User: The target is the molybdopterin synthase catalytic subunit from Crustacea.

Target sequence: MAGDEETGGITHIELTFSELSVSEATKIVSSAKCGAISLFVGTTRDVFENKTVVSLEYEAYEVMAQKEMKKLADEVRKQFPVENILIIHRLGNVKVCEASIIVGVSSVHRAEAMAATTFIMDRIKARVPVWKKEVYSDGTKNWKENKECNWRTQ

Starting minibinder: DEELIEEIFELIEELYELIEEVEENDSEELFQKLKQLFHKFARKFKALYEKIKEDGDDEESEKVFEKIEKIFFKLFRKYKKIEDKYERKYGKRQ

The two are predicted to dock like this:
Amino acid sequence: MAGDEETGGITHIELTFSELSVSEATKIVSSAKCGAISLFVGTTRDVFENKTVVSLEYEAYEVMAQKEMKKLADEVRKQFPVENILIIHRLGNVKVCEASIIVGVSSVHRAEAMAATTFIMDRIKARVPVWKKEVYSDGTKNWKENKECNWRTQ
Amino acid sequence: DEELIEEIFELIEELYELIEEVEENDSEELFQKLKQLFHKFARKFKALYEKIKEDGDDEESEKVFEKIEKIFFKLFRKYKKIEDKYERKYGKRQ
Repeated sequence: MAGDEETGGITHIELTFSELSVSEATKIVSSAKCGAISLFVGTTRDVFENKTVVSLEYEAYEVMAQKEMKKLADEVRKQFPVENILIIHRLGNVKVCEASIIVGVSSVHRAEAMAATTFIMDRIKARVPVWKKEVYSDGTKNWKENKECNWRTQ
Repeated sequence: DEELIEEIFELIEELYELIEEVEENDSEELFQKLKQLFHKFARKFKALYEKIKEDGDDEESEKVFEKIEKIFFKLFRKYKKIEDKYERKYGKRQ
């Protein structure tokens, strides 16, 4: 303990098909050293004027998604004095109001945690190879029109 | 493997052409076509990754995969910029 120099606290990177838990994320980033935790929770919206989205289907290039999220965390530690960093992204079907991503950062004071969370969120969509498609309330058949099959059965 | 690689390069060519069309024309229909094509490419790219991981470490195959992986990230970044633009324009009615 005495004389140790910390190069950084916990970095938790996870891709999971399981439902995300804000309370578990909070536990992972908590630290007696820190007076602030900043959390971002990305959720599925149901908004399109002529179609209602009921869920998003997430896929990823998983090995590289984990590597890119780790790189983002490393960049955060070079720029911000933070303690713990968590990035969890859900894969598979994520229903309306359910969380697709949680980013958590703890720090001694709030400004650093908030800035670090923003830094991650500003970059994650473009760098981390995760992509999505919409699932609609009319049974998903509108995702793909197949007019040729209908005509051939005449 | 060579059949899959050939399909991937054909998809790459189609993606570059469609991305140019989408960037020059403000069309939700073109964006939806781009989305479908990118997802098809991404799935074939993942299939190639799995085959190369399974079949071992042939140096020539690893070099081909590395080339395709760099292209994947270029196309992914272009796709995400376009997706963001369209979500702002057509999805901001939230």

All structures and binding effects here are computed predictions, not measurements.

Is R43K+F73Y predicted to harm or help the complex?

Advisor: Harm it. In binder helix 2, R43 forms a salt bridge with the target's E59, while K43 holds no steady contact. In helix 3, Y73 keeps the target's P129, packs on E68 and hydrogen-bonds to the R127 backbone, but gives up Y61 and M64. Either loss could be responsible.

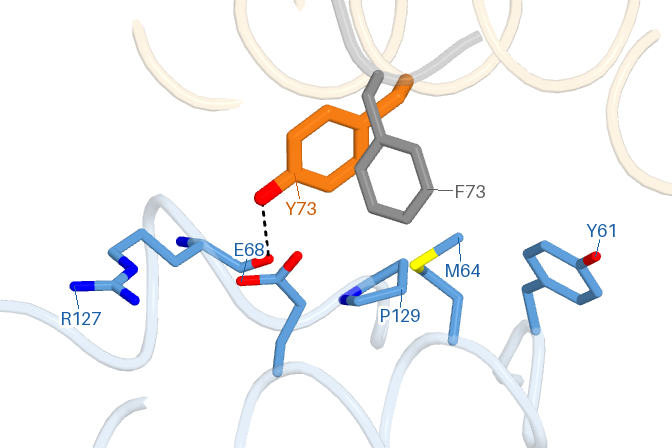
F73Y near target Y61, M64, E68, R127 and P129, with the old side chain gray, the new one orange and target residues blue. These views use one predicted model apiece and draw its polar contacts as dashes; the text counts only contacts that most of the models share.

User: Does R43E+E69M retain, exceed or fall short of the running best's predicted binding?

Advisor: It falls far short, with no reliable pose. R43E puts a negative charge by the target's E59, probably turning attraction into repulsion. In helix 3, methionine cannot reproduce E69's hydrogen bond to the target's Y61.

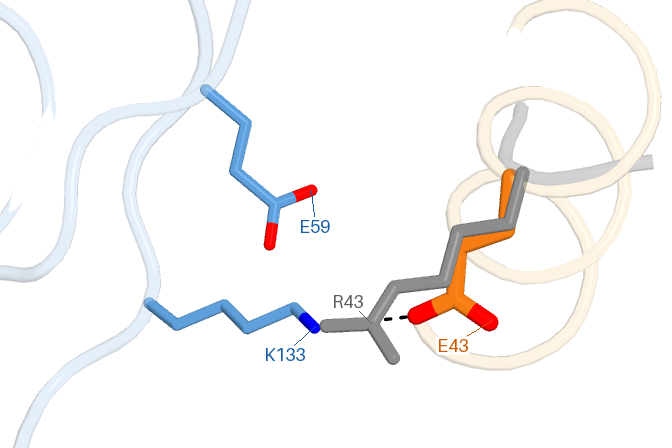
R43E with target E59 and K133.

User: Does R43H+F45T+F72L undermine what the running best does well?

Advisor: Yes, severely: the model cannot place it confidently. Binder F45 (helix 2) and F72 (helix 3) both pack on the target's Y61, and F72 also touches P129 and W131. Smaller side chains plausibly leave that patch underfilled, while histidine is a poor substitute in R43's salt bridge.

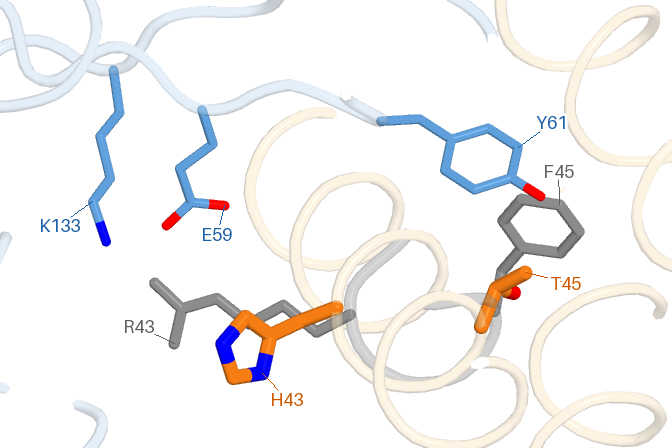
R43H and F45T with target E59, Y61 and K133.

User: Is predicted binding impaired by F73V+R77S+E83Q?

Advisor: Yes, heavily, and no dependable pose emerges. Along helix 3, valine offers less reach than F73, and glutamine lacks the charge for E83's salt bridge with the target's K132. R77 only grazes the target's A126, so its replacement may matter less.

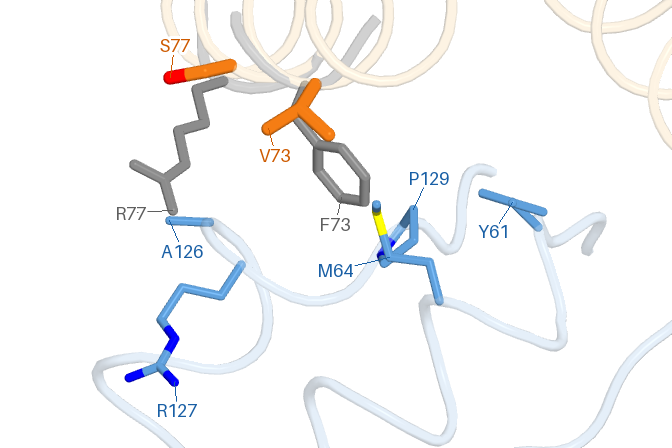
F73V and R77S with target Y61, M64, A126, R127 and P129.

User: Is E69I+F73Y harmful or helpful in the model?

Advisor: Very harmful, leaving the pose uncertain. The variant with Y73 in the first step still docks, which casts suspicion on isoleucine removing E69's hydrogen bond to the target's Y61. Neither mutation is tested alone, though.

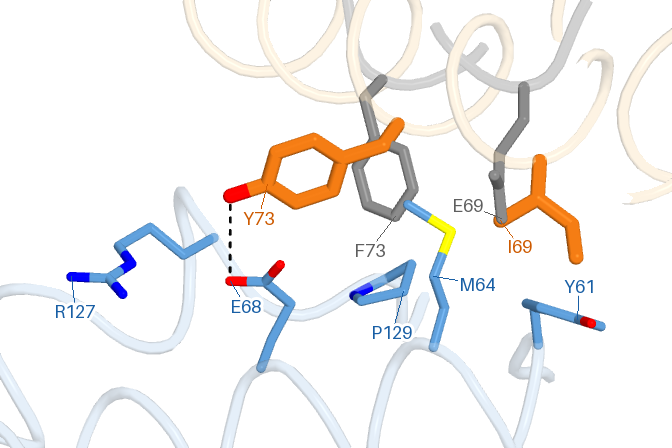
F73Y and E69I with target Y61, M64, E68, R127 and P129.

User: How does K35N+E69M+F76Q compare with the running best?

Advisor: Its predicted binding falls far short, without a trustworthy pose. It removes the salt bridge from K35 (helix 2) to the target's E134, along with E69's hydrogen bond. It also puts a polar amide where F76 (helix 3) covers the target's hydrophobic V128, P129 and W131.

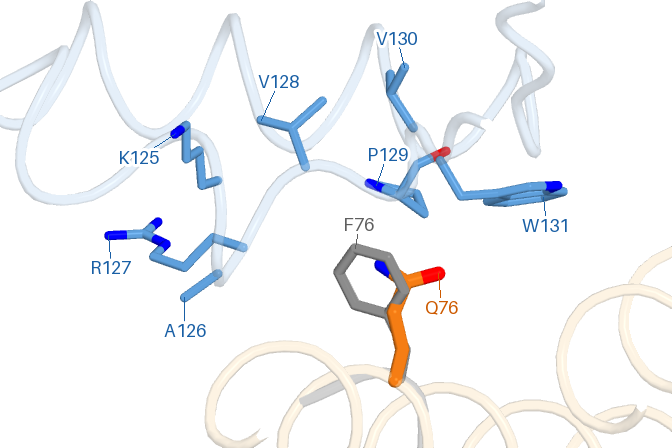
F76Q laid onto the earlier design's pose, beside target residues K125 through W131.

User: Does F38W undermine the modeled interface?

Advisor: No, it builds on it and becomes the running best. Both the old and new side chains in helix 2 pack on the target's W131. With the partner unchanged, the likely explanation is that the larger ring covers it more fully.

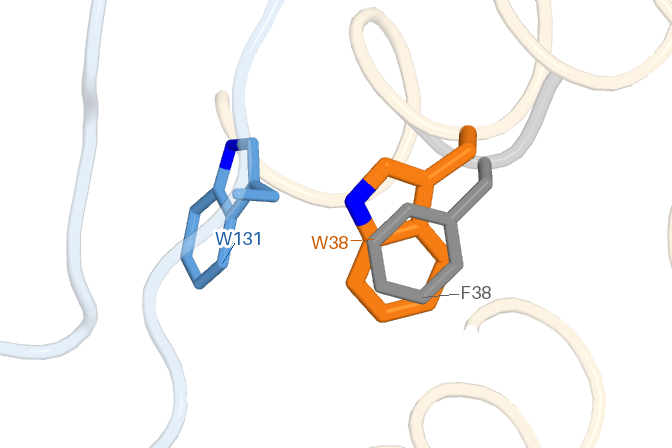
F38W with target W131.

User: Is predicted binding impaired by F73M+Y90R?

Advisor: Not at all; it's enhanced, and both mutations carry forward. Flexible M73 keeps the target's M64 and P129 while releasing Y61. Late in helix 3, R90 replaces a tyrosine with no steady partner, packing on the target's E49 and forming a salt bridge with E134. Binder E69 gains the target's M64, while binder H39 loses K132. The credit cannot be divided.

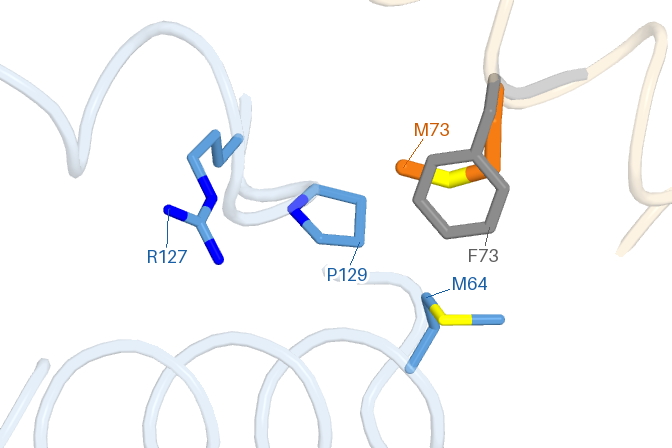
F73M with target M64, R127 and P129, the old binder laid onto the new pose.

User: Is F76M+K80Y expected to harm or help?

Advisor: Harm, by a wide margin. M76 picks up the target's R127 but loses W131. In helix 3, Y80 removes a like charge near the target's K132, packs on K125 and hydrogen-bonds to the V130 backbone. However, the pose shifts, separating binder W38 from the target's W131 and binder F72 from Y61. The new contacts apparently cannot replace that aromatic packing.

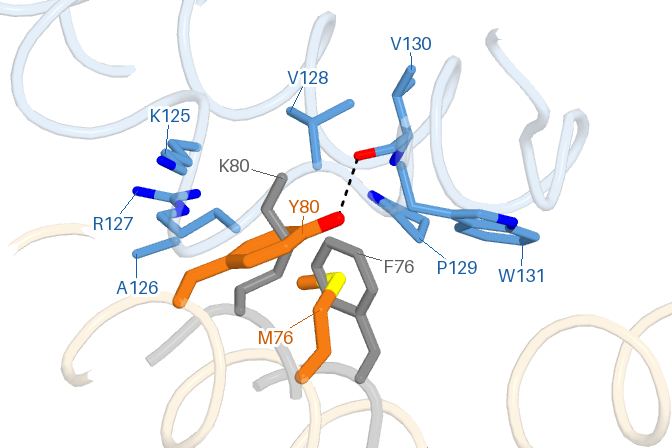
F76M and K80Y beside target residues K125 through W131.

User: Does Y49H retain, exceed or fall short of the running best?

Advisor: It retains about the same predicted binding, so the running best keeps Y49. Both rings pack from helix 2 on the target's Y61 and V63, suggesting a smaller ring suffices here.

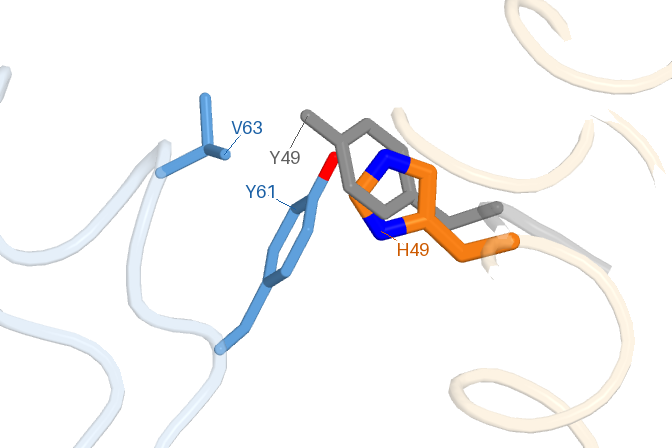
Y49H with target Y61 and V63.

User: Does K33R+E69Y+K92L undermine the running best?

Advisor: Yes, its predicted binding drops sharply. Y69 still packs on the target's Y61 and M64 but loses the hydrogen bond. Binder F72 loses the target's Y61 and binder M73 loses M64, perhaps through crowding. K33R (helix 2) drops a faint contact with the target's C149, and K92L (helix 3) drops packing on V47.

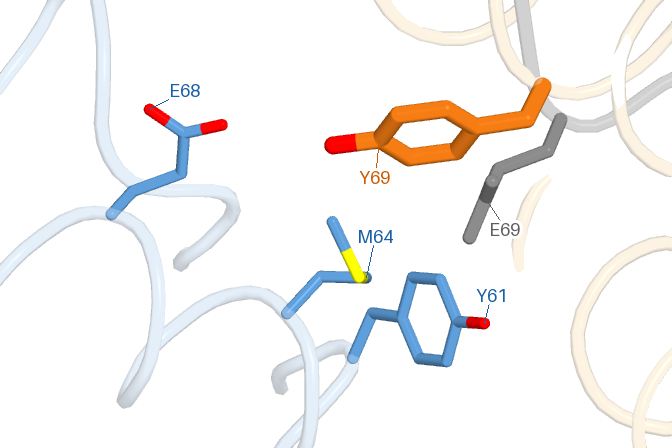
E69Y with target Y61, M64 and E68.

User: Is predicted binding impaired by E29M+K33H+H39Y?

Advisor: No, it's preserved, and the running best stands. In helix 2, neither M29 nor H33 holds a steady contact. H39 packs only on the target's K133, whereas Y39 adds E59, W131 and K132, plus backbone hydrogen bonds to E57, K132 and K133. The contacts don't explain why no gain follows.

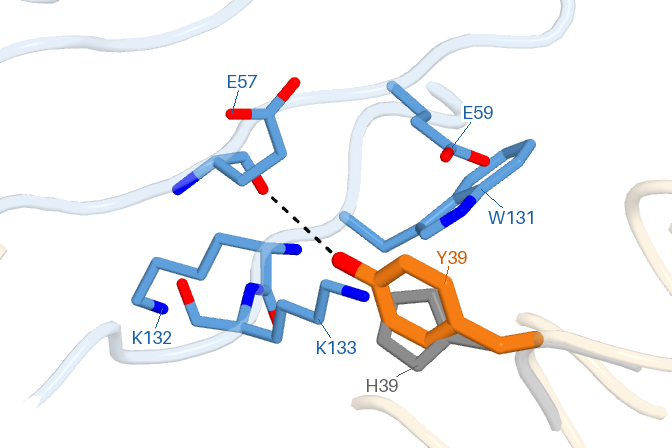
H39Y with target E57, E59, W131, K132 and K133.

User: Is H39L+K46L+G91D harmful or helpful in the model?

Advisor: Helpful, making this the running best. L39 keeps packing on the target's K133. In helix 2, L46 gives up lysine's hydrogen bond to the target's A60 backbone but adds Y61 to its packing on A60 and W131, a patch that plausibly suits leucine. Late in helix 3, D91 forms a salt bridge with the target's R45, where glycine had no steady partner. The pose shifts, and binder R93 pairs with the target's E49. Any of the three could contribute.

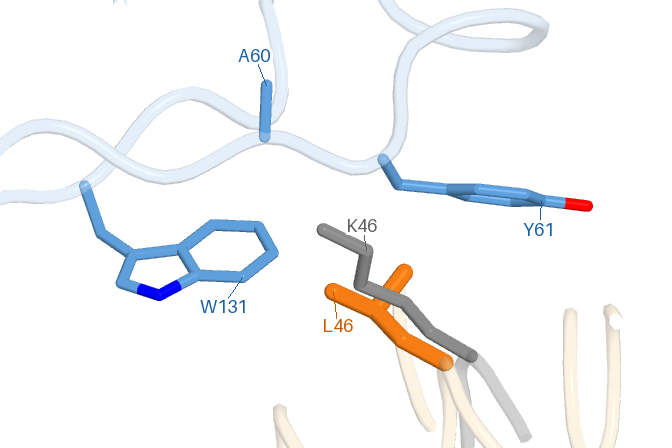
K46L with target A60, Y61 and W131.

User: How does F72N+K80R+E87Q compare with the running best?

Advisor: Its predicted binding falls far short, with no convincing placement. Small, polar asparagine replaces F72's ring against the target's Y61 and W131. Further along helix 3, R80 keeps a positive charge near the target's K132, while Q87 cannot maintain E87's salt bridge to that lysine.

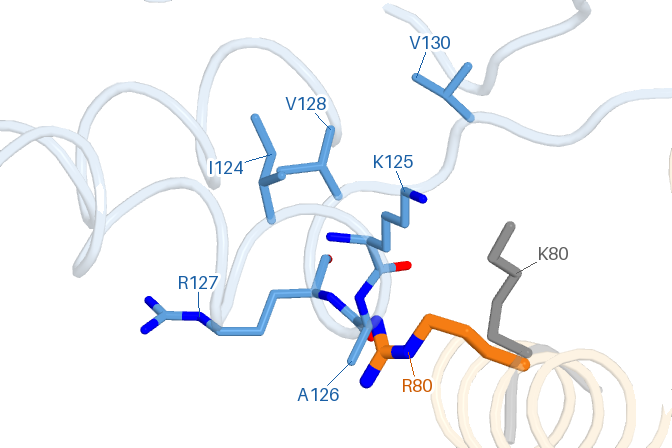
K80R laid onto the earlier design's pose, with target I124, K125, A126, R127, V128 and V130.

User: Does W38V+F45M+Q94H undermine the modeled interface?

Advisor: Yes, badly. V38 and M45 still touch the target's W131 and Y61 respectively, but probably cover them less well than rings do. The binder's tail residue Q94 packs on the target's F48 and E49 and hydrogen-bonds to the F48 backbone, while H94 only brushes E49. The pose shifts, and binder K35 loses its salt bridge with the target's E134.

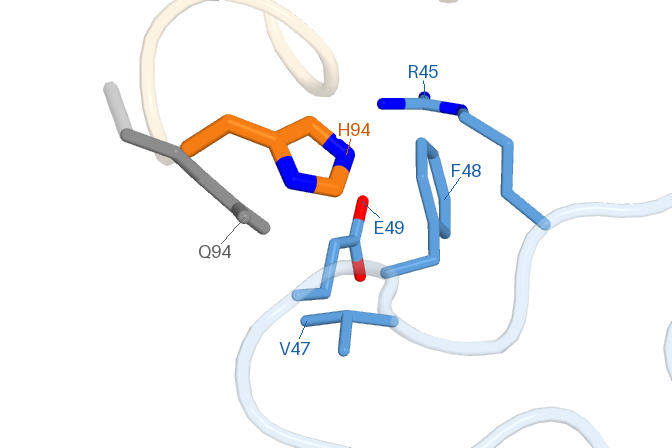
Q94H with target R45, V47, F48 and E49.

User: Is predicted binding impaired by L46V+Q94R?

Advisor: No, it's preserved, and the running best is unchanged. V46 keeps the target's Y61 and W131 but loses A60. R94 merely skims the target's V47, and binder R93's salt bridge with E49 disappears, so these tail contacts seem dispensable.

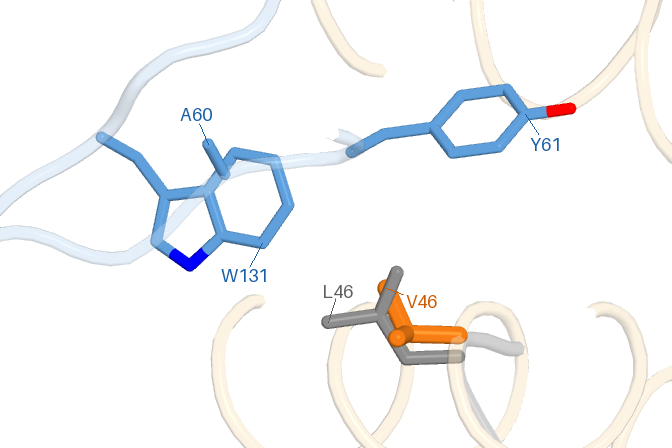
L46V with target A60, Y61 and W131.

User: Is F72Y+R93M predicted to harm or help?

Advisor: Harm, greatly. Y72 keeps the target's Y61 and W131, but binder Y49 loses the target's V63 and binder F76 loses W131. M93, at the end of helix 3, loses the salt bridge with the target's E49. The previous step tolerates that loss, so the added hydroxyl may be disturbing the packing, though it is not isolated.

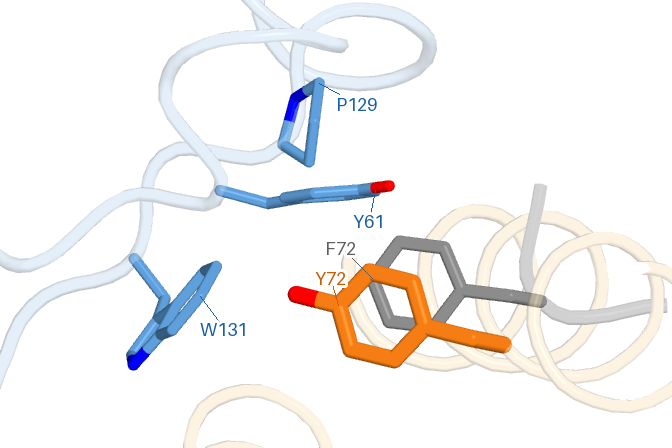
F72Y with target Y61, P129 and W131.

User: Which design is best overall, and what does this target want?

Advisor: The best carries F38W+H39L+K46L+F73M+Y90R+G91D. It is predicted to bind far better than the start, with a confidently modeled interface.

Final sequence: DEELIEEIFELIEELYELIEEVEENDSEELFQKLKQLWLKFARKFLALYEKIKEDGDDEESEKVFEKIEKIFMKLFRKYKKIEDKYERKRDKRQ

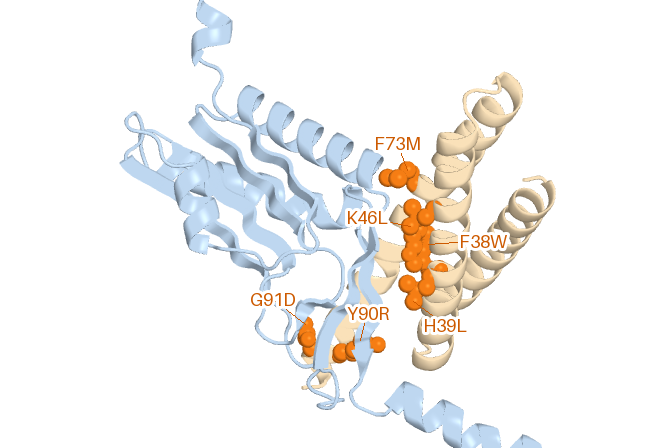
The final complex, with the target pale blue, the binder pale orange and side chains that differ from the start as orange spheres.

The predictions favor hydrophobic coverage of the target's Y61, M64, P129 and W131 by binder helices 2 and 3. That means tryptophan at binder position 38, the only gain traced to a single mutation, with phenylalanines at 45, 72 and 76 and methionine at 73. Position 46 accepts leucine or valine, 49 tyrosine or histidine, and 39 several kinds of side chain.

Around this core, they favor binder E69 hydrogen-bonding to the target's Y61, and complementary charges: binder K35 and R90 with target E134, binder R43 with target E59, binder E87 with target K132, and binder D91 with target R45.

They disfavor smaller or more polar replacements for the rings at 38, 45, 72 and 76, and the substitutions tried at R43 and E69, although all of these come in combination with other mutations. Extra contacts offer little when the central aromatic packing is lost.